A binder for this site has to cover greasy helical side chains while living with the charges around them. The target, an MmcQ/YjbR family DNA-binding protein from Myxococcota, presents a cluster of leucines flanked by acidic and basic residues. Burying leucine tends to pay, but burying a charge without a partner is costly.

Target sequence: MRPVSTRDAAAVARLRTLCLALPEANERVSHGEPTWFAGKGRVFAMLDNHHHGSEHLSVWLPMPPDLQDTLVAADSTRFFRPPYVGSAGWIGVVLDRRPDWELIGKLLREAFVHVAGARLRAKLDRPSPT

Starting antibody Fv: VH: EVQLVESGGGLVQPGRSLRLSCAASGFTGRSPKAHWARQVPGKGLEWVSGILEILDKIEYADSVKGRFAMSRDNAKNSLYLEMNSLRTEDTALYYCAKYYVFYVGDSLYIKEVWGQGTTVTVSS VL: DIQMTQSPSSLSASVGDRVTITCRASQSVRSQLSWYQQKPGKAPKLLINSASTLQSGVPPWFSGSGSGTDFTLTISSLQPEDFATYYCQQRFTPPRTFGQGTKVEIK

This is the structural model for those sequences.
């Protein structure tokens, strides 16, 4: 397990809290990194702690079609095409440059909806009380 | 049964303003992207503006930048196009379009829905 | 801005013909290219997204191919309902420009 700075550890803890708040989300280590799954199903988030020569702590998220290119074009300082899964439409989101946690929460929900089955998506889409 | 209905078009003099509306009905799902396009009768399509919902980022064609402002009201399922400093070359049929991503079981489906358009005529 | 150039501007064809329409981008749009059909008096209808992904309800005799700068829409066996104007659009970067259109007419 690769060590993290105090600042990076706080970002990872906050990311973990957001991921685990999603319906039946669970964490396992995959390829040496914390990875979050939608129930017994597919991965919706994967931490990258500088493993691939990156200068950044990041989280990798699967996205629906068109969104990778759109997001990277909109802000390449915050979004990038990660190695290995970038060709499958995933985005990388930088976590160690003043991350916008409200936005990251929205992106995590999008990634979750993208990979979750209908039962889990229904739990997320219920309207909030007034 | 997804419908978009544009409104707010009309005849106006150059230099004046109009506000177009686009109301969505029959939708309860998510639309990550939406846009406005226009078409002069008998001519091609021109992209006018678009929104990427998750970033609240709105972008414009150069021909309208600084004059047009796109916005939305989620409570009303509506998109708006505020058109200021109108010119005769802005005369067109204006369409709104919304991009939907549907998940049925484990399968992903895409649908882009267009309204029937609202006519804007800018003339003395 | 990325310019999108369609060829041909118009064509005449008979029912059953194979029709090919091309779209060239002035720079790479990767695979972010869409094809639309527009019939007179109607709104555009999305046929193909991401260069080759056929949309739900679109007849199977439509197909798309290409990446980078060169893209093709193919109608493998033209039907009477396919007489329309066809547009490509790049969705890679704003402004998300359309091609000028290709009118397909019955011979």
């Amino acid at each position: 397990m690769r060590p993290v700075s105090t600042r990076d550890a706080a970002a990872v803890a906050r990311l973990r809290t957001l991921c685990l708040a999603l319906p039946e989300a669970n964490e396992r280590v995959s390829h040496g990194e914390p990875t979050w799954f939608a129930g017994k199903g597919r991965v919706f988030a994967m931490l990258d702690n500088h493993h691939h020569g990156s200068e950044h702590l990041s989280v990798w998220l699967p996205m629906p079609p068109d969104l990778q290119d759109t997001l990277v074009a909109a802000d390449s300082t915050r979004f990038f095409r990660p190695p290995y899964v970038g060709s499958a439409g995933w985005i990388g989101v930088v976590l160690d440059r003043r991350p916008d946690w409200e936005l990251i929460g929205k992106l995590l929900r999008e990634a979750f909806v993208h990979v979750a089955g209908a039962r889990l998506r229904a739990k997320l889409d219920r309207p909030s009380p007034t | 049964e997804v419908q978009l209905v544009e409104s707010g078009g009309g005849l106006v003099q150059p230099g004046r303003s109009l506000r177009l509306s686009c109301a969505a009905s029959g939708f309860t799902g998510r639309s990550p992207k939406a846009h406005w396009a226009r078409q002069v009768p008998g001519k091609g399509l021109e992209w006018v503006s678009g929104i990427l919902e998750i970033l609240d980022k709105i972008e414009y064609a150069d021909s309208v930048k600084g004059r047009f402002a796109m916005s939305r009201d989620n409570a009303k399922n509506s998109l708006y196009l505020e058109m200021n400093s109108l010119r005769t070359e802005d005369t067109a049929l204006y369409y709104c379009a919304k991009y939907y991503v549907f998940y049925v079981g484990d399968s992903l489906y895409i649908k882009e829905v267009w309204g029937q358009g609202t006519t804007v005529t800018v003339s003395s | 801005d990325i310019q999108m150039t369609q060829s041909p501007s118009s064509l005449s064809a008979s029912v059953g013909d194979r029709v090919t329409i091309t779209c060239r981008a002035s720079q790479s749009v990767r695979s972010q290219l869409s094809w639309y059909q527009q019939k007179p008096g109607k709104a555009p209808k999305l046929l193909i997204n991401s260069a080759s992904t056929l949309q739900s309800g679109v007849p199977p005799w439509f197909s798309g191919s290409g990446s980078g700068t060169d893209f093709t829409l193919t109608i493998s066996s033209l039907q009477p309902e396919d007489f329309a104007t066809y547009y490509c659009q790049q969705r890679f970067t704003p402004p998300r420009t359309f091609g000028q259109g290709t009118k397909v007419e019955i011979k």

Every structure and outcome here comes from computation rather than measurement. Binder residues carry H: or L: for the heavy or light chain, numbered sequentially along each, and target residues have no prefix.

At the start, H:Leu52, H:Ile54 and H:Leu55 of CDR-H2 cover the patch around Leu71, Leu103 and Leu107. CDR-H3 reaches from Pro64 to Arg121, and the light chain faces Asp66 and Asp69. Each trial is compared with the baseline, the best design so far, and only an improvement replaces it.

The predicted affinity conferred by H:L52M + L:Q32K trails that of the baseline by a wide margin. H:Met52 keeps the leucine's contacts with Thr70 and Leu71 and adds Leu67. In CDR-L1, L:Lys32 trades a hydrogen bond to Asp69 for salt bridges to Asp66 and Asp69. However, L:Arg91 loses its own bridge to Asp66, and H:Val101 leaves Pro64. The new contacts may come at the expense of the surrounding fit, and either change could be responsible.

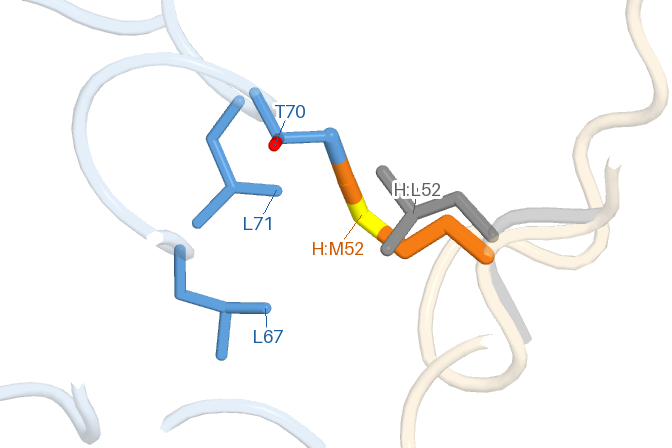
H:L52M beside Leu67, Thr70 and Leu71, with the old side chain gray, the new one orange and the target's residues blue. These views use one predicted model apiece and draw its polar contacts as dashes; a bond that most other predictions lack is treated as absent in the text.

For binding to the target, H:Y99F + H:Y103Q is predicted to be very harmful. Both tyrosines belong to CDR-H3: H:Tyr99 hydrogen-bonds to the Pro65 backbone, and H:Tyr103 lies against Val113, His114 and Arg121. Phenylalanine lacks the hydroxyl and glutamine lacks the broad ring. Either loss could matter, but the variant cannot be placed reliably on the target, so its contacts are unknown.

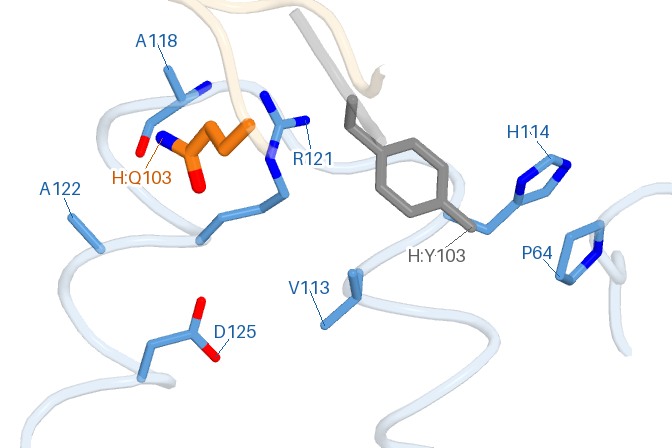
H:Y103Q, overlaid on the baseline's pose, near Val113, His114 and Arg121.

Carrying H:L55R + L:F92Y, the binder is expected to attach far less firmly. In the baseline, H:Leu55 nestles among Leu71, Phe79 and Leu103, while L:Phe92 of CDR-L3 rests on Asp69. No dependable model of the new complex emerges. Forcing a charge into a hydrophobic patch is a plausible cause, though the added hydroxyl may contribute.

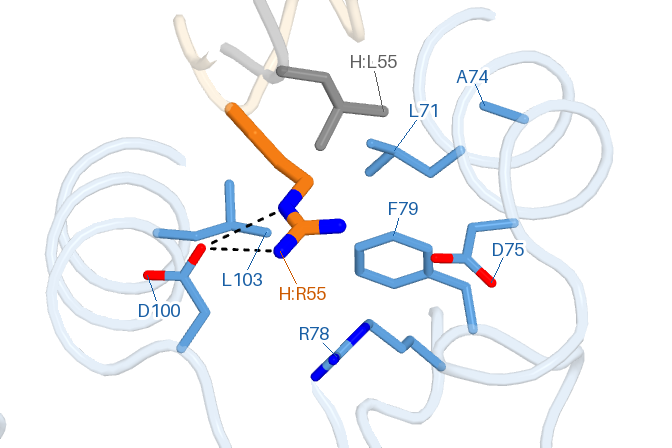
H:L55R with Leu71, Phe79, Leu103 and their neighbours.

The L:S50Y + L:R91N variant, modelled with the target, seems about as good a binder as the baseline. In CDR-L2, L:Ser50 only grazes Asp66, whereas tyrosine covers Pro65 and Asp66 and hydrogen-bonds to Asp69. L:Gln32 also gains a hydrogen bond to Thr70. In exchange, the L:Arg91 salt bridge to Asp66 disappears, as do the H:Tyr99 hydrogen bond and the packing of H:Lys57 and H:Val101. Gains and losses appear to cancel.

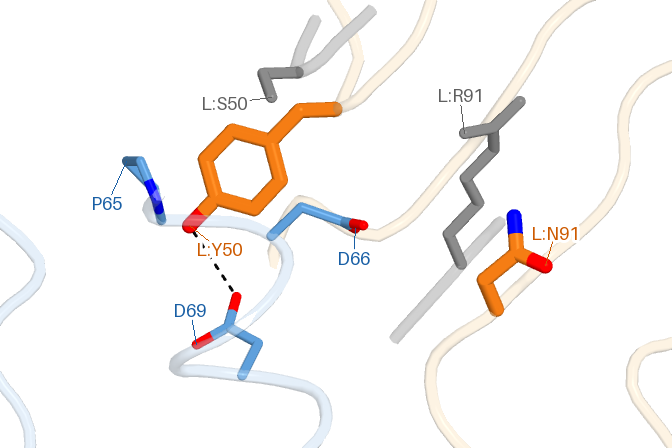
L:S50Y + L:R91N around Pro65, Asp66 and Asp69.

Applied to the baseline, L:Q32N is computed to be roughly binding-neutral. The shorter amide still touches Asp69 but no longer hydrogen-bonds to it. That bond seems to be worth little here, perhaps because water can take its place. The starting design remains the baseline.

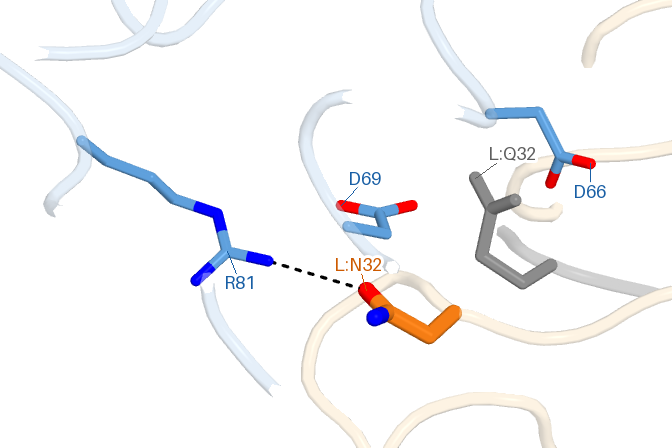
L:Q32N near Asp66, Asp69 and Arg81.

The predicted affinity conferred by H:Y99R + L:F92K exceeds that of the baseline. H:Arg99 swaps the tyrosine's hydrogen bond to Pro65 for a salt bridge to Asp66, and H:Leu108 comes to rest against Pro64. L:Lys92 touches Asp69 as the phenylalanine does, but also sits near the like charge of Arg81. Extra positive charge may suit this acidic stretch, although neither change can be credited alone. Both are carried forward.

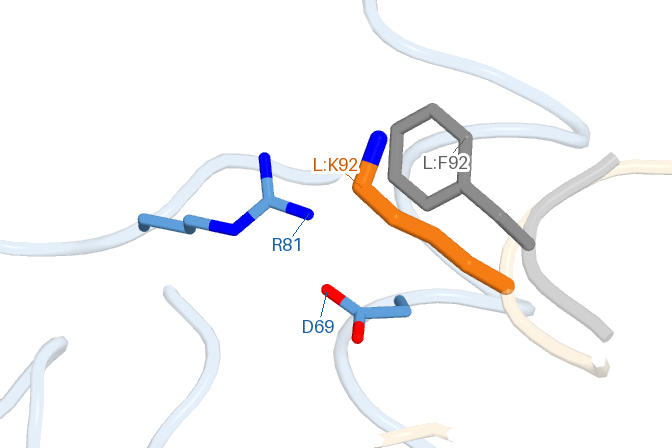
L:F92K with Asp69 and Arg81.

For binding, H:L55W + L:R96Q is predicted to be harmful. Tryptophan keeps Phe79 and Leu103 but gives up Leu71, meeting Ala74 and Asp75 instead. In CDR-L3, glutamine loses the arginine's marginal contact with Thr70. The indole may be too bulky to sit where leucine does, though the lost light-chain charge could also count.

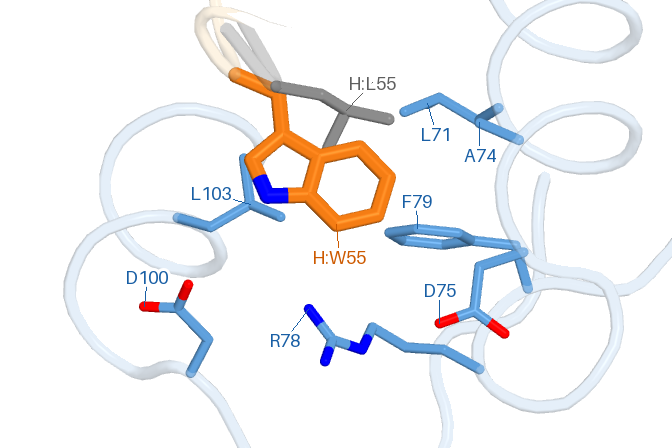
H:L55W among Leu71, Ala74, Asp75, Phe79 and Leu103.

Carrying H:L52H + H:Y103P, the binder is expected to hold the target much less firmly. In the baseline, H:Leu52 touches Thr70, and H:Tyr103 adds a hydrogen bond with His114 to its packing. The variant's position is too uncertain to read contacts from. Histidine makes a nonpolar contact more polar, while proline removes the aromatic ring and restricts the loop's backbone, so both are reasonable suspects.

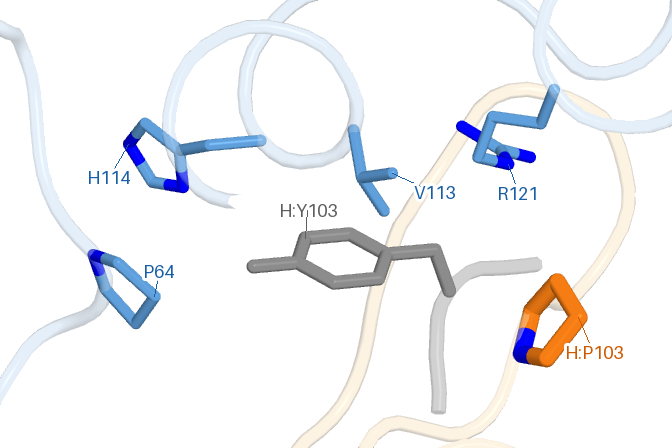
H:Y103P beside Pro64, Val113, His114 and Arg121.

Modelled in the complex, the H:Y103S + L:V29Y variant looks like a weaker binder. Serine hydrogen-bonds to Arg121 but loses the tyrosine's packing and its bond to His114. H:Leu108 moves from Pro64 to Val113 and Arg121, perhaps partly filling the gap. Neither L:Val29 nor its replacement makes a lasting contact with the target, which points to the missing ring without proving it responsible.

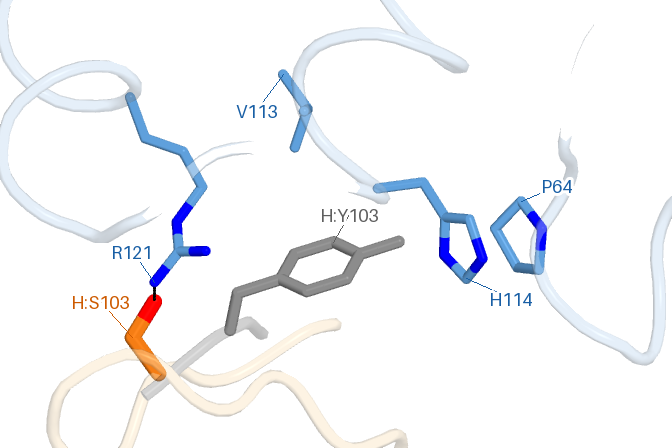
H:Y103S beside Pro64, Val113, His114 and Arg121.

Applied to the baseline, H:K33Y + L:K92F leaves predicted binding about the same. In CDR-H1, H:Lys33 forms a salt bridge with Asp66, whereas tyrosine finds no steady partner. L:Phe92 keeps the Asp69 contact and removes a positive charge near Arg81, and L:Gln32 regains a hydrogen bond to Asp69. Either these effects offset each other or the bridge is dispensable with H:Arg99 serving Asp66.

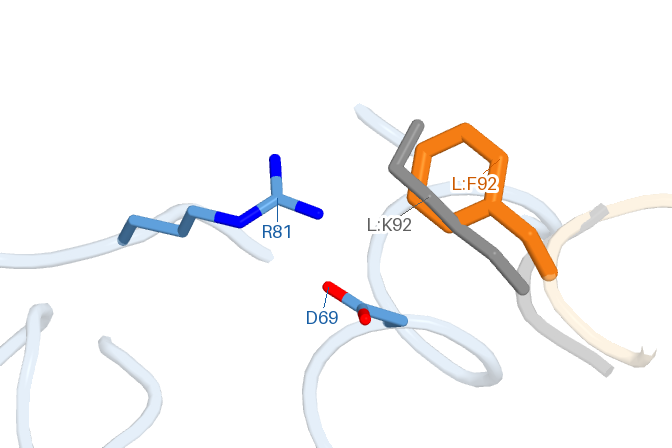
L:K92F with Asp69 and Arg81.

The computed affinity conferred by L:Q32R + L:K92I roughly equals that of the baseline. Where L:Gln32 simply leans on Asp69, arginine forms salt bridges with Asp66 and Asp69 and hydrogen bonds with Thr70 and the Asp66 backbone. Isoleucine stays against Asp69 without placing a charge by Arg81. The richer network brings no net gain, possibly because ordering an arginine and stripping away its water uses up the benefit.

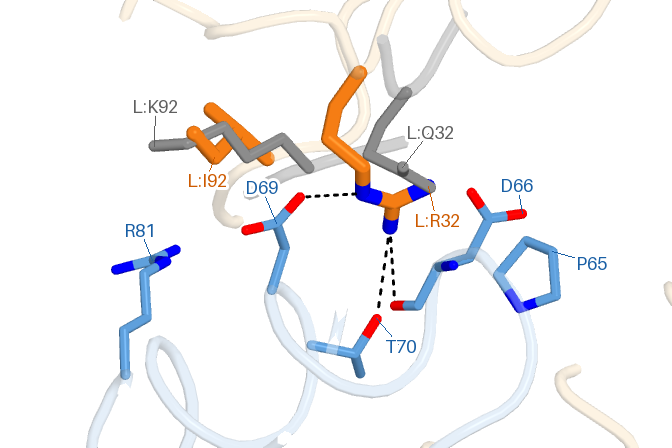
L:Q32R + L:K92I facing Asp66, Asp69, Thr70 and Arg81.

For binding to the target, H:P32Q is predicted to be beneficial. This CDR-H1 proline touches Leu67 in the starting design but has no stable contact in the current baseline. Glutamine reaches Leu67, and over on the light chain L:Gln32 gains hydrogen bonds to Asp66 and Asp69. As a lone change it earns the credit, perhaps through longer reach or a freer backbone, and it joins the baseline.

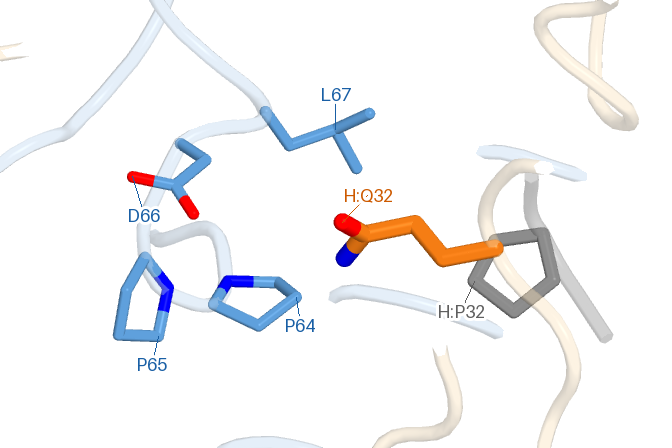
H:P32Q next to Pro64, Pro65, Asp66 and Leu67.

Carrying L:K92F + L:P94I, the binder is expected to attach about as firmly as before. L:Lys92 now only brushes Asp69 and Ala73, and phenylalanine is similarly peripheral at Ala73 and Arg81. Neither L:Pro94 nor isoleucine engages the target. H:Leu108 lets go of Pro64 and L:Gln32 of Asp66, with no evident net cost.

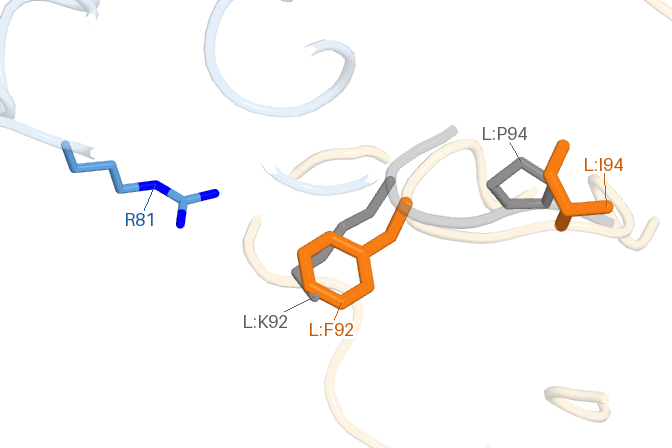
L:K92F + L:P94I shown with Arg81.

The L:P94I + L:P95R variant, modelled with the target, appears to be a stronger binder. Neither CDR-L3 proline has a persistent target contact, nor does the new arginine, and isoleucine merely skims Thr70 and Ala74. The gains lie elsewhere: the L:Lys92 backbone now hydrogen-bonds to Thr70, including to its backbone, and H:Arg99 settles against Asp66. Replacing adjacent prolines may let the loop take a better-fitting shape. The pair is carried forward.

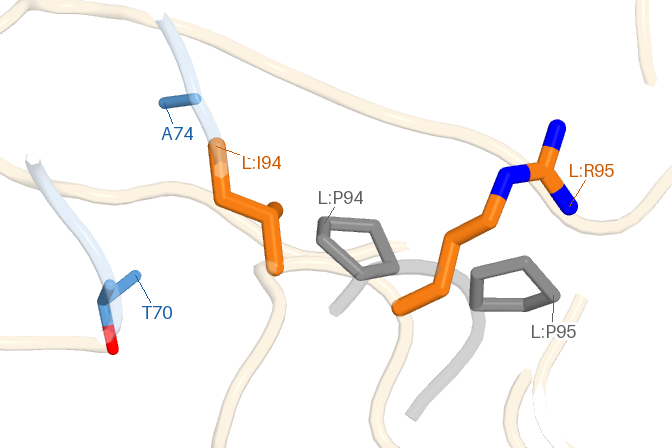
L:P94I + L:P95R near Thr70 and Ala74, with the earlier binder overlaid on the new pose.

Applied to this baseline, H:R99S is predicted to be about binding-neutral. Serine gives up the arginine's packing and salt bridge with Asp66, and L:Gln32 also loses hold of that aspartate. The contacts do not explain why this costs so little, and the baseline keeps its arginine.

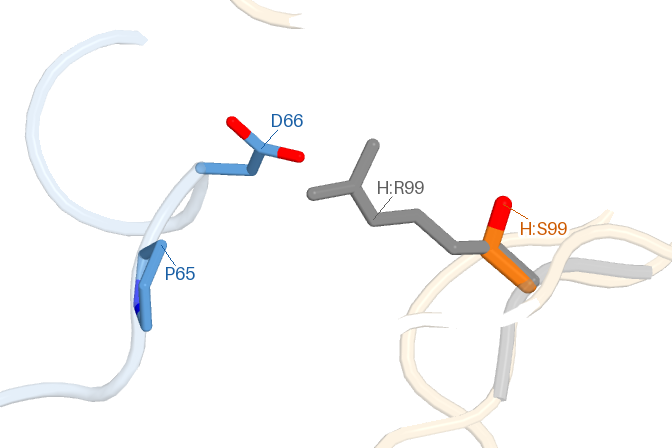
H:R99S beside Pro65 and Asp66.

The best design overall carries H:P32Q + H:Y99R + L:F92K + L:P94I + L:P95R. Its interface is modelled with confidence, and its predicted binding is far better than that of the starting design.

Final sequence: VH: EVQLVESGGGLVQPGRSLRLSCAASGFTGRSQKAHWARQVPGKGLEWVSGILEILDKIEYADSVKGRFAMSRDNAKNSLYLEMNSLRTEDTALYYCAKRYVFYVGDSLYIKEVWGQGTTVTVSS VL: DIQMTQSPSSLSASVGDRVTITCRASQSVRSQLSWYQQKPGKAPKLLINSASTLQSGVPPWFSGSGSGTDFTLTISSLQPEDFATYYCQQRKTIRRTFGQGTKVEIK

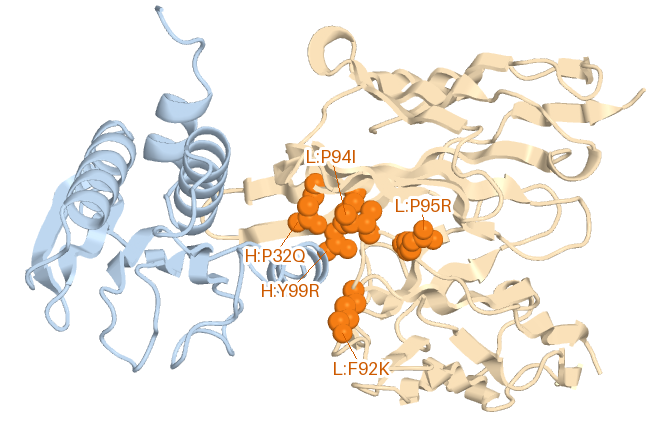
The whole final complex, with the target pale blue, the binder pale orange and the side chains that differ from the start as orange spheres.

The predictions favor a binder built on well-fitted packing. That means leucine-sized nonpolar side chains at H:Leu55, against Leu71, Phe79 and Leu103, and at H:Leu52, against Thr70 and Leu71. It also means the aromatic ring of H:Tyr103 across Val113, His114 and Arg121. Every variant that replaces one of these fares worse, though always alongside a second change. H:Ile54 packing, the H:Arg30 salt bridges to Glu110 and Asp125, and the H:Gly105 backbone bond to Arg121 extend the modelled interface but are untested.

Around that core, the predictions favor H:Gln32 reaching Leu67, and a CDR-L3 with L:Ile94 and L:Arg95 whose backbone meets Thr70. Basic and polar side chains suit Asp66 and Asp69, but there is latitude: H:Arg99, L:Gln32 and L:Lys92 each accept some substitutes, and extra salt bridges do not by themselves improve predicted binding. What to avoid, on this evidence, is charge or extra bulk in place of H:Leu55, methionine or histidine in place of H:Leu52, and loss of the ring at H:Tyr103.